# Reshaping a nanobody against a winged helix-turn-helix protein

An arginine projected from a helix of the target, offering a binder both a charged tip to pair with and a long stem to lie against. The target was a winged helix-turn-helix domain-containing protein from Enterococcus hulanensis, possibly a single domain of it, and the binder was a nanobody. All structures and binding outcomes here were computed rather than measured.

Target sequence: PVHPKKNLTISSLPLSASEERLLTILYQHQTVVTSREDLCREMWRKPKTHSTMSQLSTLVSKLKRKLEEVGLNGEIIETSWGQGYRLSEQAYEQLYMEEH

Starting nanobody: QVQLQESGGGLVQAGGSLRLSCAASGSIKGENQITWYRQAPGKQREWVATMRNPDDEFYASSVEGRFTLSRDNAKNTVYLQMNSLKPEDTAVYYCNLFPPRKPYWGQGTQVTVSS

In silico complex, binder last:
Amino acid sequence: PVHPKKNLTISSLPLSASEERLLTILYQHQTVVTSREDLCREMWRKPKTHSTMSQLSTLVSKLKRKLEEVGLNGEIIETSWGQGYRLSEQAYEQLYMEEH
Amino acid sequence: QVQLQESGGGLVQAGGSLRLSCAASGSIKGENQITWYRQAPGKQREWVATMRNPDDEFYASSVEGRFTLSRDNAKNTVYLQMNSLKPEDTAVYYCNLFPPRKPYWGQGTQVTVSS
């Protein structure tokens, strides 16, 4: 038998504030790629620097690990040539952000 | 589901200005987010600008300082004022509302910037 699809509410995931913010930004962009520079600007309102790029890479890695722990493997896709990130279609369909 | 309709595109010379409209079929609430994307022929769709809250606006680096979002709640419409247009801004422009957001791309509105 087919089991009902279970959506995971972003706010209920065991994420740090920064991890949740990043996931929310990626979720709000659906599956559209957001460049690393634009992600830094959305995350911290700062221009791209070596430091903010390193912080972004670390944060993406931490977020990926935590998503794997809740069963969402491979859900953040780094585009070819390391230009940016997006959610997979599967992740976008499985995640839910609470509506007001 | 709220439907969005883009309008205001057209042909404009480089250096010119154009205002796009994103009109909603239902009320746009203060917590709603409106995002503009664009897609040029042969390229992937890219983010342009987001109005997350009435006073919380984000712009892609390629348009920062040239494009400005504004909102008219009485008309359930968000505007994208595009100044100092460049040929590189030529694309079909789309808007999306969040929440709710579904993978949905309407026909958009064409912007063509001639040199």

Numbering runs sequentially along each chain, not by an antibody scheme. Initially, that arginine, target Arg41, paired with the binder's framework Glu64. In the binder's CDR2 loop, Arg52 and Asp56 formed salt bridges with target Glu42 and Arg45, respectively, while Phe98 in CDR3 lay against target Tyr27, Gln28 and Met97.

Each round altered the parent sequence, meaning the best design so far, and only improvements were carried forward.

## Round 1: Asn96Glu

Predicted binding to the target, given Asn96Glu, dropped. The CDR3 asparagine had only grazed target Gln30, and the variant could not be placed reliably. A longer, charged side chain may have been hard to accommodate there.

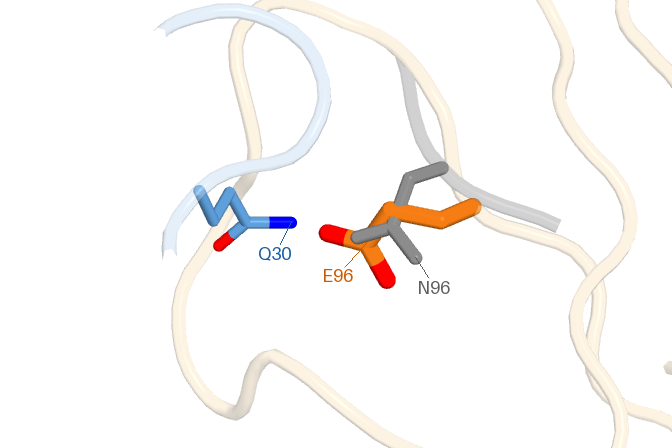
Asn96Glu is shown near target Gln30, with the old side chain gray, the new one orange and the target residue blue. In every panel, a dashed line is a polar contact in that particular model; the text follows the consensus of the predictions, so the two can differ.

## Round 2: Arg52Ser and Arg101Tyr

With Arg52Ser and Arg101Tyr swapped in, the nanobody ended up a far weaker predicted binder. Serine could not reproduce Arg52's salt bridge to target Glu42, and no dependable pose emerged. Binder Arg101 had bonded to target Tyr92 through its backbone, which tyrosine also has, so the lost bridge was the likelier, though unproven, cause.

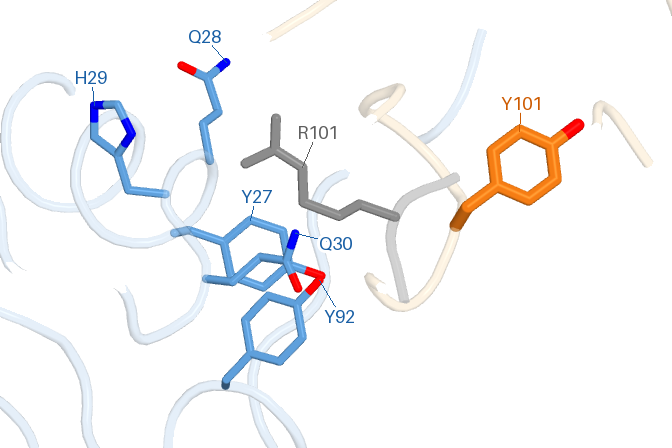
Arg101Tyr, overlaid on the earlier design's pose, with target Tyr27, Gln28, His29, Gln30 and Tyr92.

## Round 3: Asn96Asp and Phe98Tyr

Modelled affinity following Asn96Asp and Phe98Tyr decreased relative to the parent sequence. The complex became uncertain, leaving open whether tyrosine preserved Phe98's packing. As in round 1, an acid replaced the asparagine beside target Gln30, suggesting that negative charge suited this spot poorly.

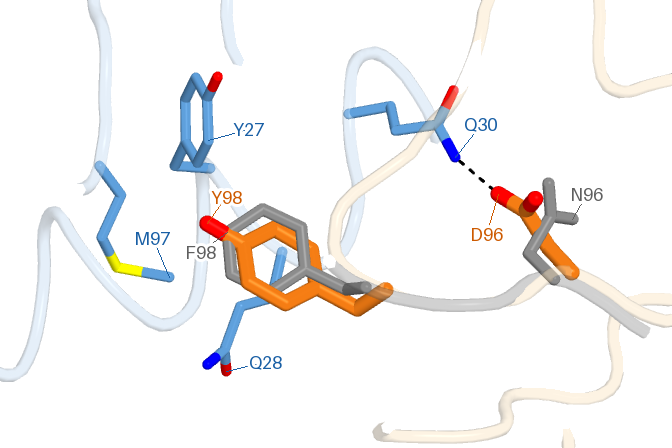
Phe98Tyr and Asn96Asp with target Tyr27, Gln28, Gln30 and Met97.

## Round 4: Pro100Arg

By the model's reckoning, the Pro100Arg variant bound about as well as the parent sequence. The CDR3 proline had brushed target Glu99, whereas arginine made a backbone hydrogen bond to target Tyr92. Binder Arg101 gained packing against target Tyr96, but binder Glu31 left target His100, perhaps offsetting the gains.

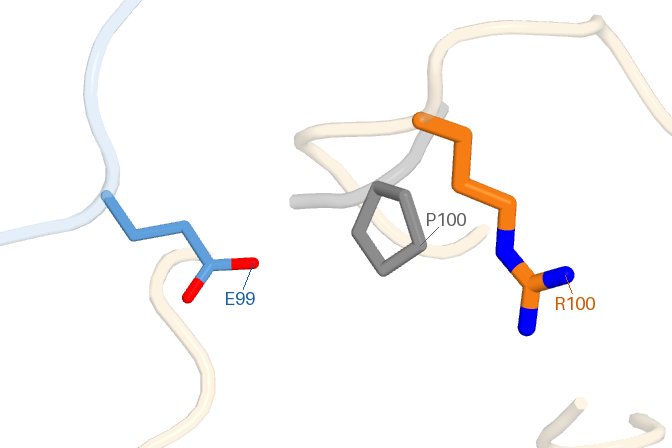
Pro100Arg with target Glu99.

## Round 5: Arg52Tyr, Pro99Asp and Lys102Ser

When the binder carried Arg52Tyr, Pro99Asp and Lys102Ser, its expected affinity fell sharply. No trustworthy pose remained. Tyrosine removed the charge pairing with target Glu42, aspartate risked repelling target Glu99 where proline had rested, and serine replaced a lysine that skimmed target Tyr92. Any of these could have contributed.

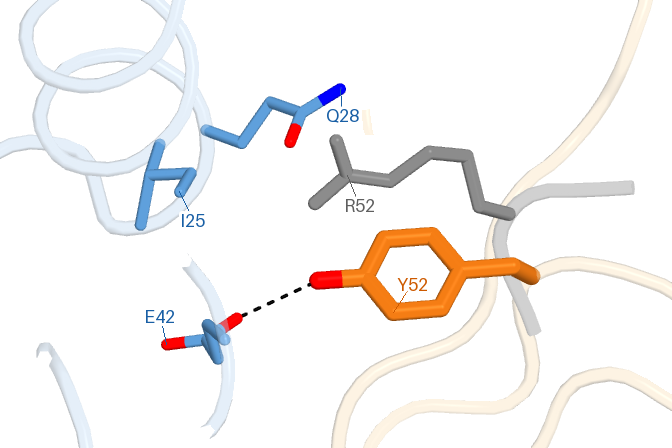
Arg52Tyr with target Ile25, Gln28 and Glu42.

## Round 6: Arg52Leu and Asn96Tyr

For the Arg52Leu and Asn96Tyr variant, the computed strength of binding shrank greatly. Its placement was uncertain, but leucine offered target Glu42 no charged partner, and tyrosine may have crowded target Gln30.

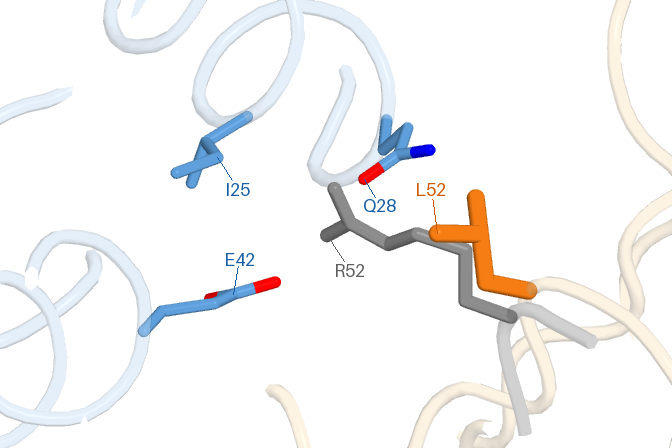
Arg52Leu with target Ile25, Gln28 and Glu42.

## Round 7: Thr35Ile, Phe58Tyr and Phe98Tyr

Predicted binding, given Thr35Ile, Phe58Tyr and Phe98Tyr, stayed roughly level. Binder position 35 traded a faint contact with target His29 for one with Gln28. Phe58 had leaned on target Glu42 and Arg45, but its replacement only grazed Glu42, and Tyr98 kept packing only with target Met97.

The binder's own framework Arg45 gained contact with target Val32, while its Glu31 and Gln33 lost interactions with target His100 and Gln28. These mostly thinner contacts did not explain the level result.

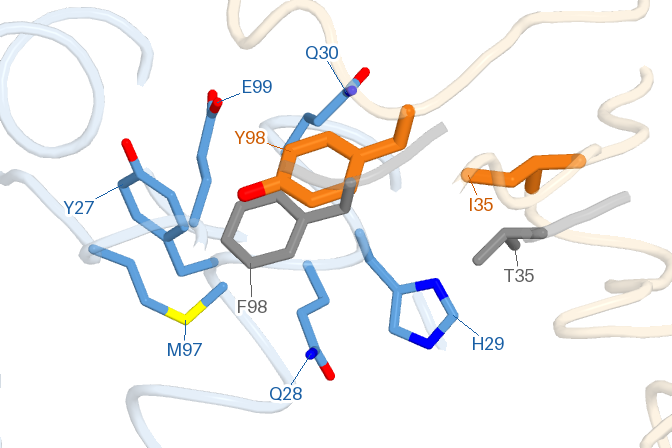
Phe98Tyr and Thr35Ile with target Tyr27, Gln28, His29 and Met97.

## Round 8: Tyr59Ile and Phe98Tyr

Swapping in Tyr59Ile and Phe98Tyr left the nanobody binding much like the parent sequence in the model. Tyr98 kept phenylalanine's partners, so the added hydroxyl seemed tolerable, pointing toward Asn96Asp as the liability in round 3. Where Tyr59 had scarcely met target Arg41, isoleucine bonded to it through the backbone. Meanwhile, binder Ser61 and Glu31 lost packing against target Arg41 and His100, respectively.

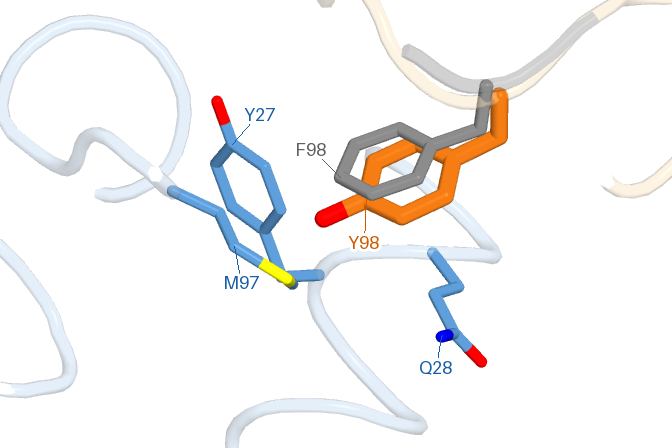
Phe98Tyr with target Tyr27, Gln28 and Met97.

## Round 9: Arg52Leu and Asp56Tyr

Computed affinity following Arg52Leu and Asp56Tyr decreased steeply from that of the parent sequence. Neither new side chain could form CDR2's salt bridges to target Glu42 and Arg45, and no convincing complex emerged. Complementary charge probably mattered along this patch.

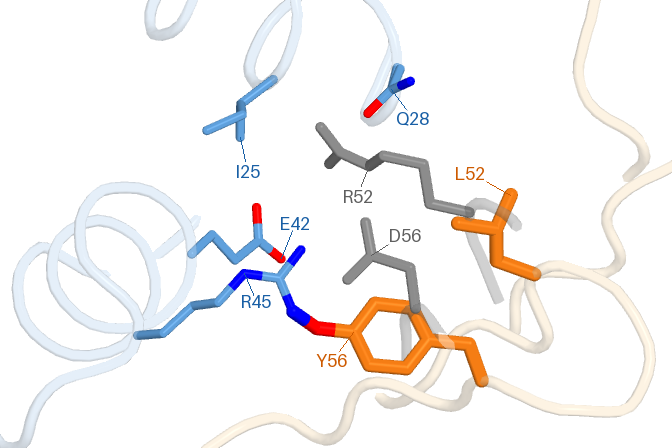
Arg52Leu and Asp56Tyr with target Ile25, Gln28, Glu42 and Arg45.

## Round 10: Phe58Val, Pro100Arg and Arg101Asn

By the model's reckoning, the Phe58Val, Pro100Arg and Arg101Asn variant was a stronger binder, and it became the parent sequence. Valine sat against target Arg41 and Glu42, whereas phenylalanine had met Glu42 and Arg45. Neither new CDR3 residue held a steady contact, and position 101 lost its backbone bond to target Tyr92. The compact valine may have fitted the helix better, but its contribution was not isolated.

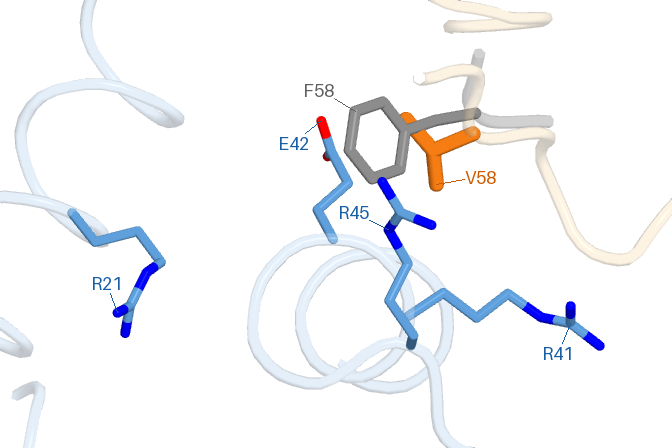
Phe58Val with target Arg21, Arg41, Glu42 and Arg45.

## Round 11: Lys102Gly

When the binder carried Lys102Gly, its predicted affinity held about steady. In the new parent sequence, Lys102 lay against target Tyr27 and Tyr92, hydrogen bonding to Tyr27 and the target backbone at Tyr92 and Leu95. Glycine instead made a backbone bond to target Gln30, and binder Arg52 regained its bridge to target Glu42, possibly compensating.

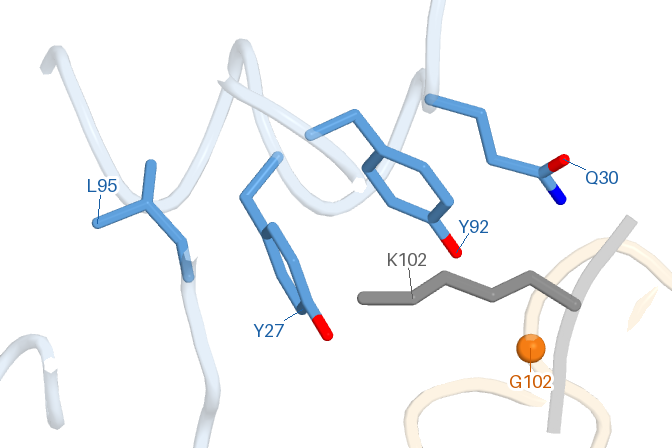
Lys102Gly with target Tyr27, Gln30, Tyr92 and Leu95.

## Round 12: Thr35Asn, Pro99Gly and Pro103Leu

For the Thr35Asn, Pro99Gly and Pro103Leu variant, modelled binding strength shrank. The binder shifted, position 35 brushed target Gln28 instead of His29, and the prolines' light contacts with target Glu99 and Gln30 vanished. Proline restrains the backbone, so these replacements may have altered CDR3's shape.

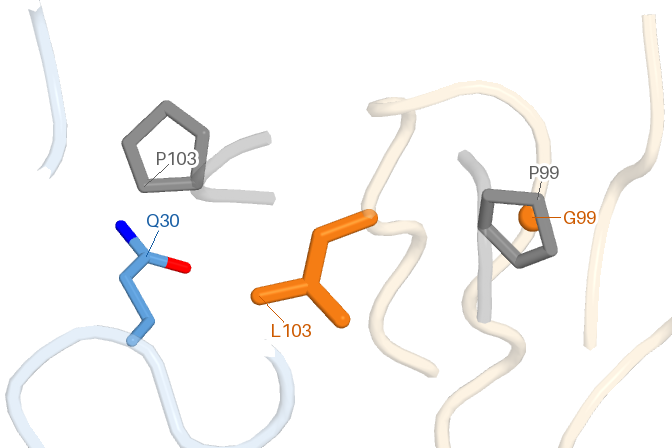
Pro103Leu and Pro99Gly with target Gln30, the old binder overlaid on the new pose.

## Round 13: Thr50Asn and Val58Glu

Expected binding, given Thr50Asn and Val58Glu, dropped heavily. Thr50 had lightly touched target Gln28, His29 and Glu42, and Val58 had rested against that same glutamate. The variant had no reliable pose, but repulsion between the new acid and target Glu42 was a plausible cause.

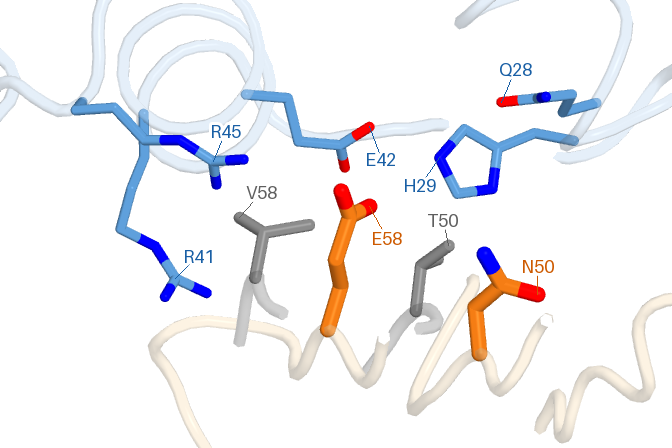
Val58Glu and Thr50Asn with target Gln28, His29, Arg41, Glu42 and Arg45.

## Round 14: Thr35Asn, Asp56Trp and Val58His

With Thr35Asn, Asp56Trp and Val58His swapped in, the nanobody ended up a much weaker predicted binder. It could not be positioned with confidence. Thr35 had hardly engaged target His29, so suspicion fell more on tryptophan removing the bridge to target Arg45, or histidine disturbing the packing against target Arg41 and Glu42.

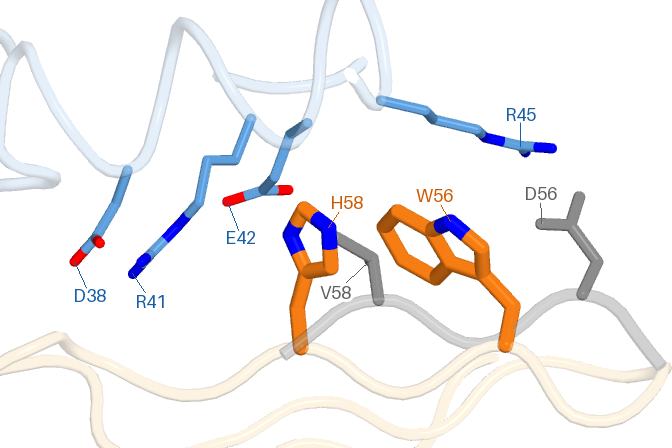
Val58His and Asp56Trp with target Asp38, Arg41, Glu42 and Arg45.

## Round 15: Gln33Val

Modelled affinity following Gln33Val increased, making this variant the parent sequence. The CDR1 glutamine had by now only grazed target Gln28, whereas valine packed against it. Binder Arg52 gained a hydrogen bond to that residue too, perhaps because the shorter valine left room. Binder Asn101 gained packing with target Tyr96 and a bond to the backbone of target Met97, although binder Phe98 lost its Met97 contact.

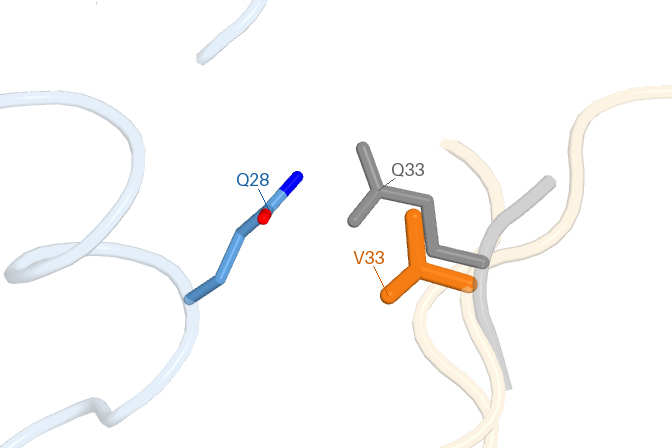
Gln33Val with target Gln28.

## Round 16: Arg100Gln

By the model's reckoning, the Arg100Gln variant was about as good a binder as the parent sequence. Arginine's hydrogen bond to target His100 gave way to glancing contacts with target Met97, Glu98 and His100, suggesting that this bond at the target's tail added little.

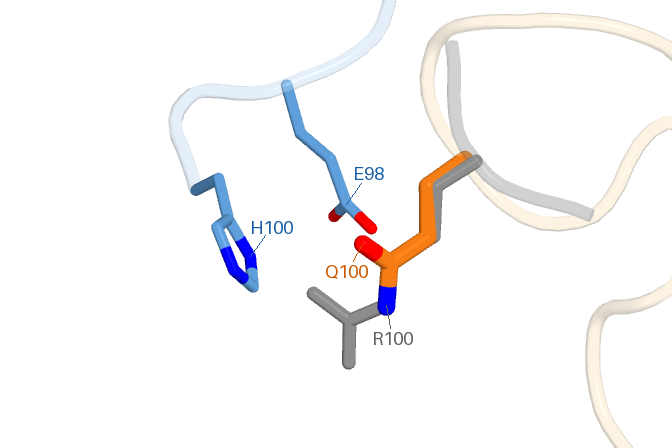
Arg100Gln with target Glu98 and His100.

## Round 17: Pro99Tyr and Pro103Gly

When the binder carried Pro99Tyr and Pro103Gly, its predicted affinity rose, and both substitutions were kept. Position 99 had no stable contact before or after. Pro103 had pressed against target Gln30, while glycine only skimmed Gln30 and Tyr92.

Binder Asn96 now hydrogen bonded to target Gln30, binder Phe98 reached target Tyr92, and the backbone of binder Tyr59 bonded to target Arg41. Binder Val33, Ser61 and Asn101 each lost an interaction, with target Gln28, Asp38 and Glu98, respectively. Glycine may have let CDR3 resettle, though neither substitution was tested alone.

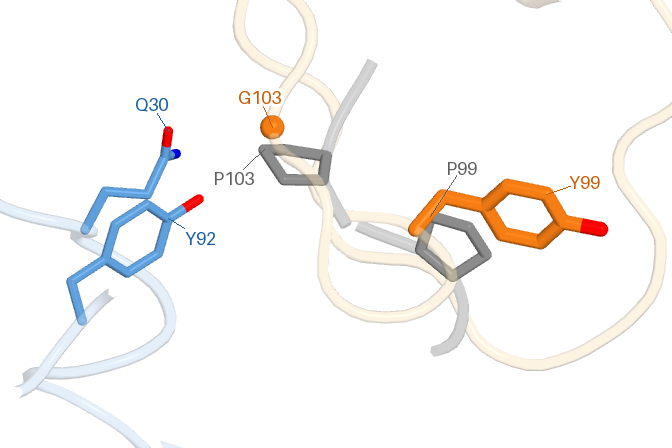
Pro103Gly and Pro99Tyr with target Gln30 and Tyr92.

## What the target wanted

The best design came from round 17 and was predicted to bind far better than the start, with a confidently modelled interface. It carried Gln33Val, Phe58Val, Pro99Tyr, Pro100Arg, Arg101Asn and Pro103Gly.

Final nanobody: QVQLQESGGGLVQAGGSLRLSCAASGSIKGENVITWYRQAPGKQREWVATMRNPDDEVYASSVEGRFTLSRDNAKNTVYLQMNSLKPEDTAVYYCNLFYRNKGYWGQGTQVTVSS

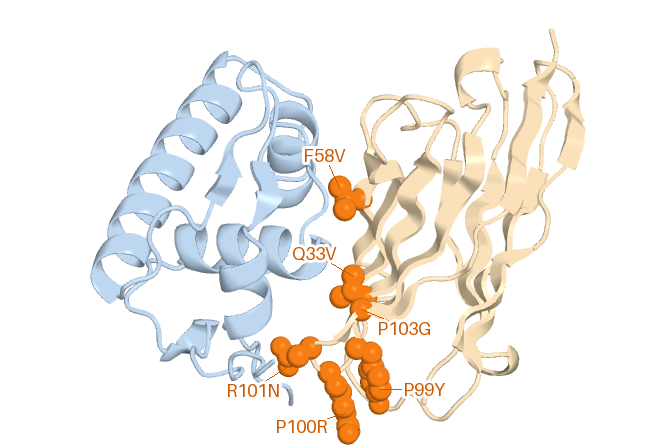
The final complex, with the target pale blue, the binder pale orange and side chains differing from the start as orange spheres.

Around target Arg41, Glu42 and Arg45, the predictions favored complementary charges and compact packing, supplied by binder Arg52, Asp56 and Val58. The unvaried framework also carried the interface: Glu64 paired with target Arg41, Ser61 bonded to target Glu37 and Asp38, and the aromatic Tyr37, Trp47 and Trp105 covered the surface around target His29 and Val32.

Near target Tyr27, Gln28 and Gln30, the favored binder had valine at 33, an aromatic ring at 98 and neutral, hydrogen-bonding asparagines at 96 and 101, while positions 100 and 102 were more permissive. Although the evidence came mostly from combined substitutions, the predictions argued against acids at binder positions 58 and 96, and against removing the charges at 52 and 56.